Target, the AbiEi antitoxin from Agromyces, a transcriptional regulator of a type IV toxin–antitoxin system: MDDWEVRRVAVFGARDAAVRTSSAETRSSHVRVRRGIYVDNSDWAEKEREARHFVRMQTVSASMRSAPVFSHQSAALIWGLPVVGVPLQVQLIAAGRVGVRSQRGIRWHNDALRDSEIAEVGGFLVTNLERTLVDLARACTFPSAVAALDAGIRTSFESPVAGRVRGVEPARLGELVNAAARRRGVRAARRAVAFADARSGSAGESVSRANLHLLGFPAPELQVPFRRDDGGFDIVDFDWPALGRFGEFDGRGKYLRDEYTAERTIEEIVLAEKDREDRIRRHRPLGVRWGWDVALEPMKLHRHMVMHGFHPAG

Starting design, a 66-residue minibinder: MKFLKVKDFKIDGRSARIRIIELKGSIRVWIYIRTDSDTLVQYFIKIDKDGKITASSVIIPRNRKK

Backbone model:
Amino acid sequence: MDDWEVRRVAVFGARDAAVRTSSAETRSSHVRVRRGIYVDNSDWAEKEREARHFVRMQTVSASMRSAPVFSHQSAALIWGLPVVGVPLQVQLIAAGRVGVRSQRGIRWHNDALRDSEIAEVGGFLVTNLERTLVDLARACTFPSAVAALDAGIRTSFESPVAGRVRGVEPARLGELVNAAARRRGVRAARRAVAFADARSGSAGESVSRANLHLLGFPAPELQVPFRRDDGGFDIVDFDWPALGRFGEFDGRGKYLRDEYTAERTIEEIVLAEKDREDRIRRHRPLGVRWGWDVALEPMKLHRHMVMHGFHPAG
Amino acid sequence: MKFLKVKDFKIDGRSARIRIIELKGSIRVWIYIRTDSDTLVQYFIKIDKDGKITASSVIIPRNRKK
């Protein structure tokens, strides 16, 4: 028996999401979920699109004679970066190959690629993390780029295929963007890198923060703890101290499962959230809350914030 | 990255492929085998500069027809 043999079967899918719904949700916007009480429908749909994209990447790798190098949104998924709007097409670097054309199911990016920019993660060849972040910053919308950058500059984060990943220093990303000075999308990338903030706790918070900025609303403080009498903390996504307001992104859908456990009822969840909100209101009298449908749509976000007494600065 | 080998062959009439590359001094090997149940399995082998070998396998779900 060889002690070096390692065997692994990995299928990314809805089962992984169900397993992660066990105890210990720590962020204030998340409802604690036991099997059958509550499932965020939008999260399930997004996880299914991600799982299908992983299957497509595996299928592409199997079907090609050469080893593909995954990039952009495909690379983001491999690294565990948030992708706002998972594309149908698998994203590959052409790496100077002549005559490659977009094919059904594959988007080829016509960029140079150095060996130093290639990583191997879970049997995928992929642009390394820093190149992936620069590519996304150049190619994606500002909110989508910010979502990936906020995650990618954390000290560490989790990848579905690599496990714990060390993030990239913002100064390093700045250097890489400056080295790409004449490339398409460099100005947008510079803006997104300068705006990125590791304190953002989720893709929804990142998209919201980016759109609030584009709309001209006051910049919030992020992930702000309010001390409780019991020595713990209530952490809010967004805080505007000068306005006496706090804000929270809530990505939960409206669907509830029929199945529910005896440990927590819907009533107990609602009462716990009310108690939390009452505690926070001792520090900030007014709260505002929104979901993906508002966060993604600038005009809806604008209206929502104005209705809650916010005004664009300047 | 150096392309070293790709070979298509059959195992008991079922399609198989091996791909071998060299990347940054390490060897990477993919082996794709179609099983009896029409399932595609990827075996991935990494051989590091020091000769350390790791291996894994992944079941690739078949694309469903309409």

The binder's five strands face a site that includes the target's helix from Val55 to Ser63, the following loop from Met64 to Ala67, and the stretch from Asp115 to Leu125. All structures and binding effects here are computed, not measured. Each trial makes swaps in the reference, the best design so far.

## Trial 1

Do asparagine in place of Lys24 and lysine in place of Ser57 improve affinity?

Prediction: No, affinity is steady. Asn24 loses the hydrogen bond to target Ile118, while the binder's fifth strand gains backbone bonds to target Glu5 and Arg7. These changes may offset each other, and the starting design remains the reference.

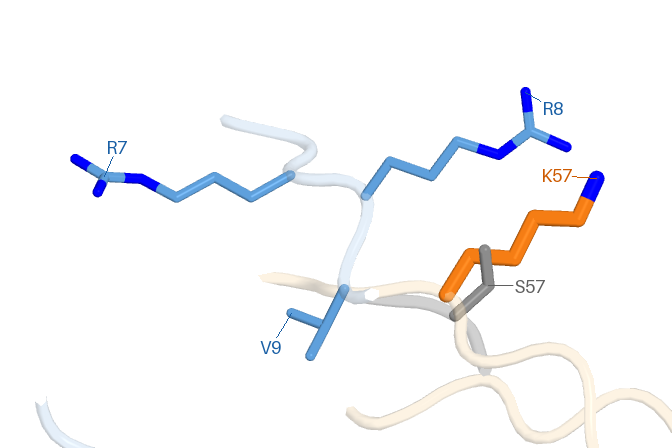
Lysine (orange) in place of Ser57 (gray), with target Arg7, Arg8 and Val9 (blue). Here and below, any dashes link polar atoms that lie close in one sampled model; only those that persist from model to model count as bonds in the text.

## Trial 2

Is a variant with alanine in place of Phe3, tyrosine in place of Asp8 and isoleucine in place of Arg19 affinity-enhancing, affinity-reducing or neutral?

Prediction: Strongly affinity-reducing. Arg19 hydrogen-bonds to the target backbone at Ser61, Met64 and Arg65, which isoleucine's side chain cannot do. Asp8's salt bridge to target Arg65 also goes, and the binder shifts. Both polar losses probably matter.

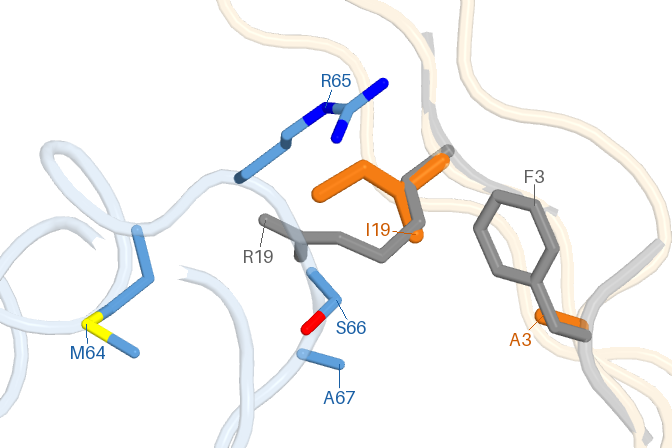
Isoleucine in place of Arg19 and alanine in place of Phe3 by target Met64 to Ala67, the old binder overlaid on the new pose.

## Trial 3

In brief, what is the binding consequence of tyrosine in place of both Leu23 and Ile60, with arginine in place of Tyr32?

Prediction: Steep decline. In the reference, Leu23 rests against target Ile118, Ile60 meets target Gln58, and Tyr32 hydrogen-bonds to target Ser61. The variant cannot be placed reliably, so its contacts offer no explanation.

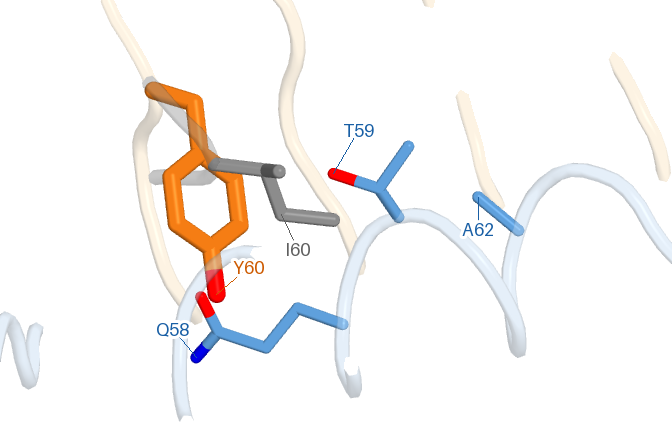
Tyrosine in place of Ile60, overlaid on the earlier pose, with target Gln58, Thr59 and Ala62.

## Trial 4

Do tyrosine in place of Phe44, phenylalanine in place of Ile53 and arginine in place of Ser57 make a gain-of-binding variant?

Prediction: No, binding is neutral. Tyr44 keeps the ring contact with target Glu120 and Gly123, Phe53 finds no lasting partner, and Arg57 only grazes target Glu5 to Arg8.

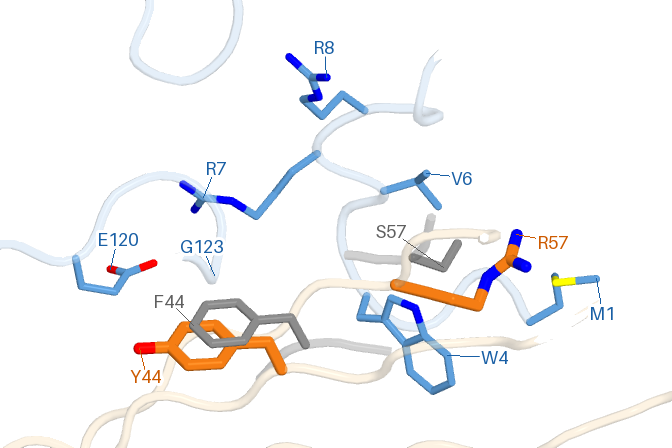
Arginine in place of Ser57 and tyrosine in place of Phe44, with target Val6 to Arg8, Glu120 and Gly123.

## Trial 5

Are serine in place of Met1 and isoleucine in place of Arg17 likely to hurt or help the interaction?

Prediction: They likely hurt it badly. No dependable pose emerges. Arg17 normally hydrogen-bonds to the target backbone at Ala62, Ser63 and Met64, where the helix ends. Removing that anchor is a plausible cause, though the Met1 swap may contribute.

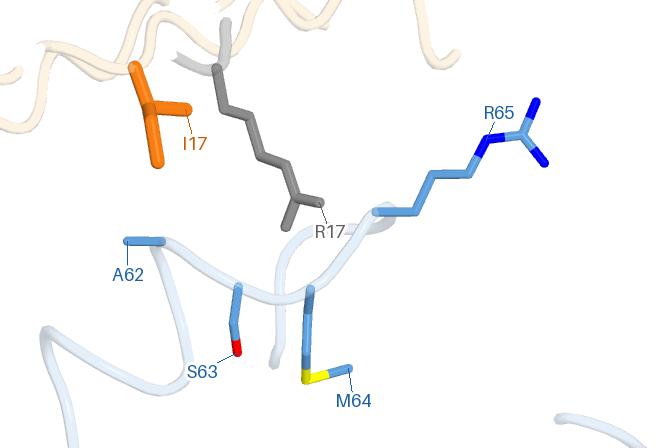
Isoleucine in place of Arg17, with target Ala62 to Arg65.

## Trial 6

True or false: with isoleucine in place of Arg17 and tyrosine in place of Ser57, the binder binds at least as well as the reference?

Prediction: False, it binds far less well. Tyr57 lies against target Val6 and Arg8 and pairs its backbone with target Arg7 and Val9. Ile17, however, holds nothing, and Arg28 loses its salt bridge to target Glu120. The losses apparently outweigh the new pairing.

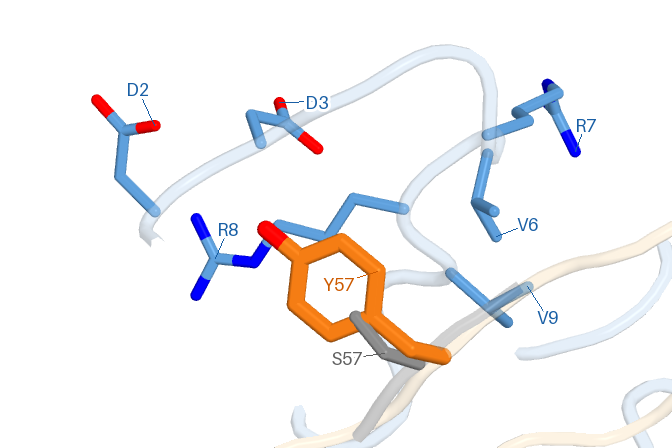
Tyrosine in place of Ser57, with target Val6 to Val9.

## Trial 7

Do glycine in place of Ile21 and glutamate in place of Tyr43 improve affinity?

Prediction: No, affinity drops sharply. Ile21's hydrophobic contact with target Leu125 disappears and the binder moves. Position 43 has no stable target contact either way. Glycine often destabilizes strands, so a weakened sheet may contribute.

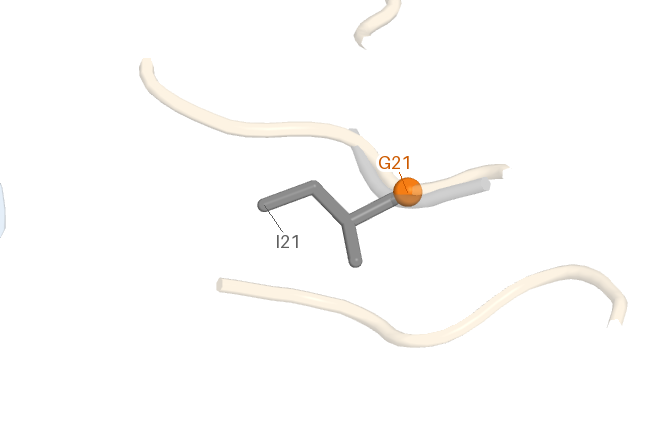
Glycine in place of Ile21, the old binder overlaid on the new pose.

## Trial 8

Are leucine in place of Phe3 and glutamine in place of Asn63 together affinity-enhancing, affinity-reducing or neutral?

Prediction: Affinity-enhancing. Asn63 only brushes target Thr59, whereas the longer glutamine settles against target Val55. Binder Leu23 and Lys24 also gain contact with target Asp115. Position 3 stays marginal, so glutamine's reach is the likelier cause, though neither swap is tested alone. Both enter the reference.

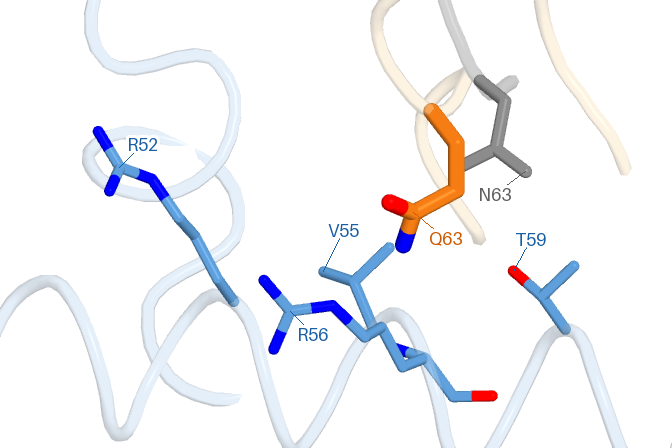
Glutamine in place of Asn63, with target Arg52, Val55, Arg56 and Thr59.

## Trial 9

What happens to binding with serine in place of Arg17, asparagine in place of Tyr32 and histidine in place of Lys66?

Prediction: Decline. Serine seems too short to replace Arg17's backbone bonds. Asn32 trades a hydrogen bond to target Ser61 for one to target Ala62's backbone, perhaps softening the loss. Position 66 remains unengaged.

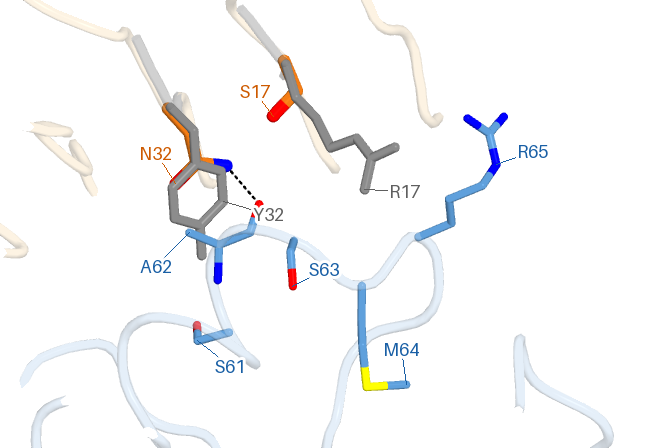
Serine in place of Arg17 and asparagine in place of Tyr32, with target Ser61 to Arg65.

## Trial 10

Do tyrosine in place of both Arg28 and Val58, and leucine in place of Ser56, make a gain-of-binding variant?

Prediction: Yes, it gains binding. Where valine hardly reached, Tyr58 nestles against target Val9, Phe12, Gln58 and Gly122, and hydrogen-bonds to that glycine's backbone. Leu56 covers the same glycine, while Tyr28 maintains contact with target Glu120. Filling this largely nonpolar patch probably explains the gain. All three swaps enter the reference.

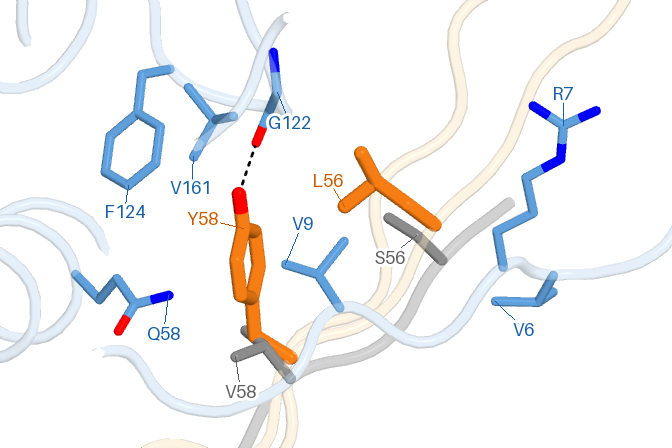
Tyrosine in place of Val58 and leucine in place of Ser56, with target Val9, Gln58, Gly122 and Phe124.

## Trial 11

Are lysine in place of Ser57 and glutamate in place of Gln63 likely to hurt or help the interaction?

Prediction: It probably stays the same. Glu63 adds a salt bridge to target Arg56, but position 57 loses its backbone bond to target Val9 and Tyr58 leaves target Phe12. The exchange seems even, and the reference stands.

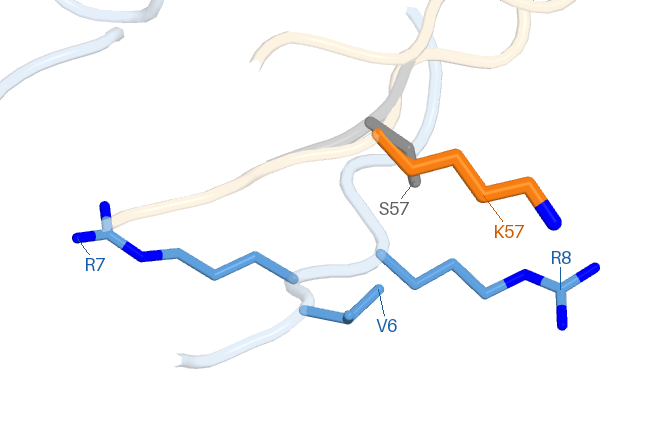
Lysine in place of Ser57, with target Val6, Arg7 and Arg8.

## Trial 12

True or false: with glutamine in place of Leu23 and glutamate in place of Ile60, the binder binds at least as well as the reference?

Prediction: False, it binds far less well. Gln23 nearly loses target Asp115 and Ile118, and Glu60 leaves target Gln58. The binder shifts, and Asp8's salt bridge to target Arg65 breaks. One or both swapped positions probably need hydrophobic packing.

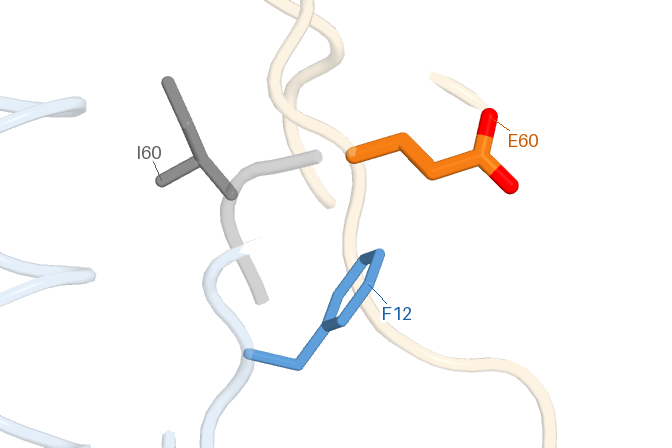
Glutamate in place of Ile60 by target Phe12, the old binder overlaid on the new pose.

## Trial 13

Do asparagine in place of Lys24, phenylalanine in place of Tyr32 and lysine in place of Ser57 improve affinity?

Prediction: No, affinity is steady. Phe32 still covers target Ser61 and Ala62, suggesting that the ring matters more than the hydroxyl. Position 24 moves its hydrogen bond from target Ile118 to target Asp115, and Lys57 exchanges backbone pairing for contact with target Val6.

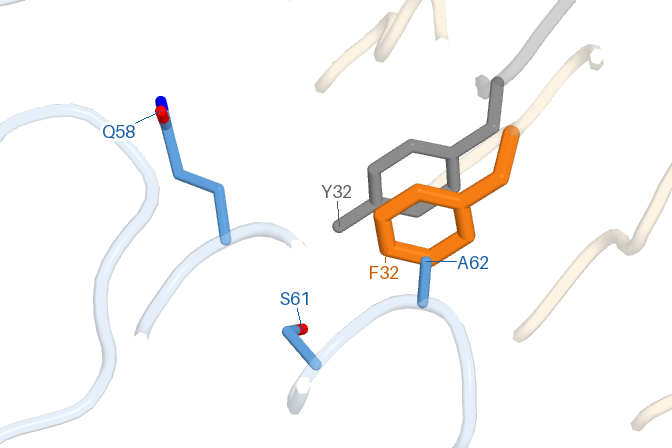
Phenylalanine in place of Tyr32, with target Gln58, Ser61 and Ala62.

## Trial 14

Are glutamine in place of Leu3, glutamate in place of Arg17 and tyrosine in place of Leu56 together affinity-enhancing, affinity-reducing or neutral?

Prediction: Strongly affinity-reducing. Gln3 gains a hydrogen bond to target Arg65's backbone and Tyr56 stays on target Gly122, so suspicion falls on Glu17. Its carboxylate cannot donate hydrogen bonds to the carbonyls at the end of the target's helix.

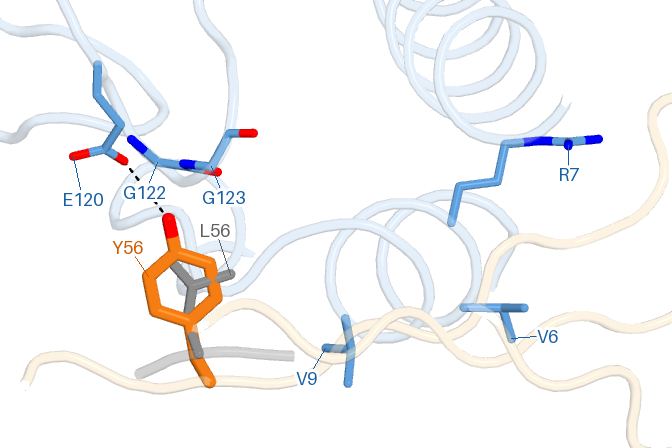
Tyrosine in place of Leu56, with target Val9, Glu120, Gly122 and Gly123.

## Trial 15

What is the binding effect of phenylalanine in place of the binder's Val6, threonine in place of Ala55 and lysine in place of Ser57?

Prediction: None. Phe6 and Thr55 keep their respective target partners, Arg65 and Trp4. Lys57 shifts a backbone bond from target Val9 to target Glu5. Asp8's salt bridge and Arg17's bond to target Met64 lapse without evident net cost, and the reference stands.

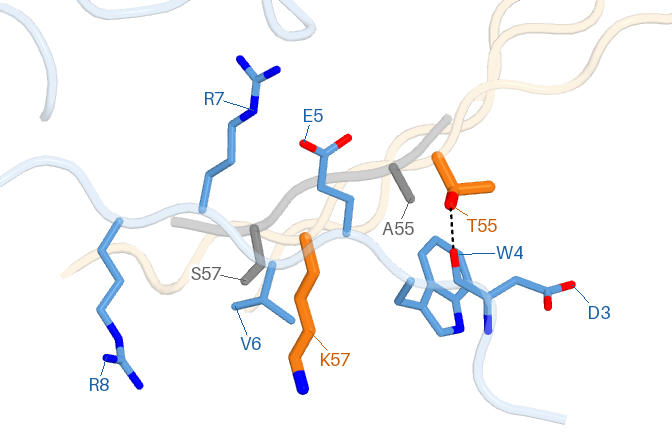
Lysine in place of Ser57 and threonine in place of Ala55, with target Asp3 to Arg8.

## What does this target want?

The best predicted design comes from trial 10, carrying Leu3, Tyr28, Leu56, Tyr58 and Gln63: MKLLKVKDFKIDGRSARIRIIELKGSIYVWIYIRTDSDTLVQYFIKIDKDGKITALSYIIPRQRKK

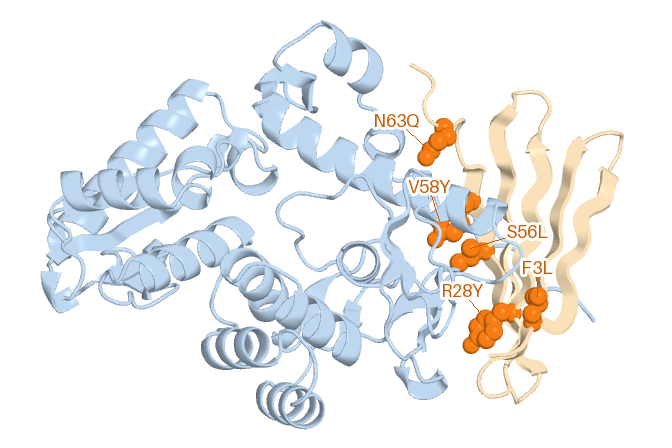
The final complex, with the target pale blue, the binder pale orange and side chains changed from the start as orange spheres.

The predictions favor arginines at binder positions 17 and 19, donating hydrogen bonds to the target backbone from Ser61 to Ser66. Around them they favor aliphatic side chains at 21, 23 and 60 and an aromatic ring at 32. Binder Trp30, never swapped, lies on target Ala67 and Leu125. On the fifth strand, they favor leucine at 56 with tyrosine at 58, covering the patch around target Gly122.

Binder positions 24, 44 and 57 appear tolerant, and either glutamine or glutamate serves at 63. The predictions argue against replacing the two arginines, putting glycine at 21, or making 23 and 60 both polar or both bulkier. Because every trial combines swaps, these preferences for individual positions remain inferences.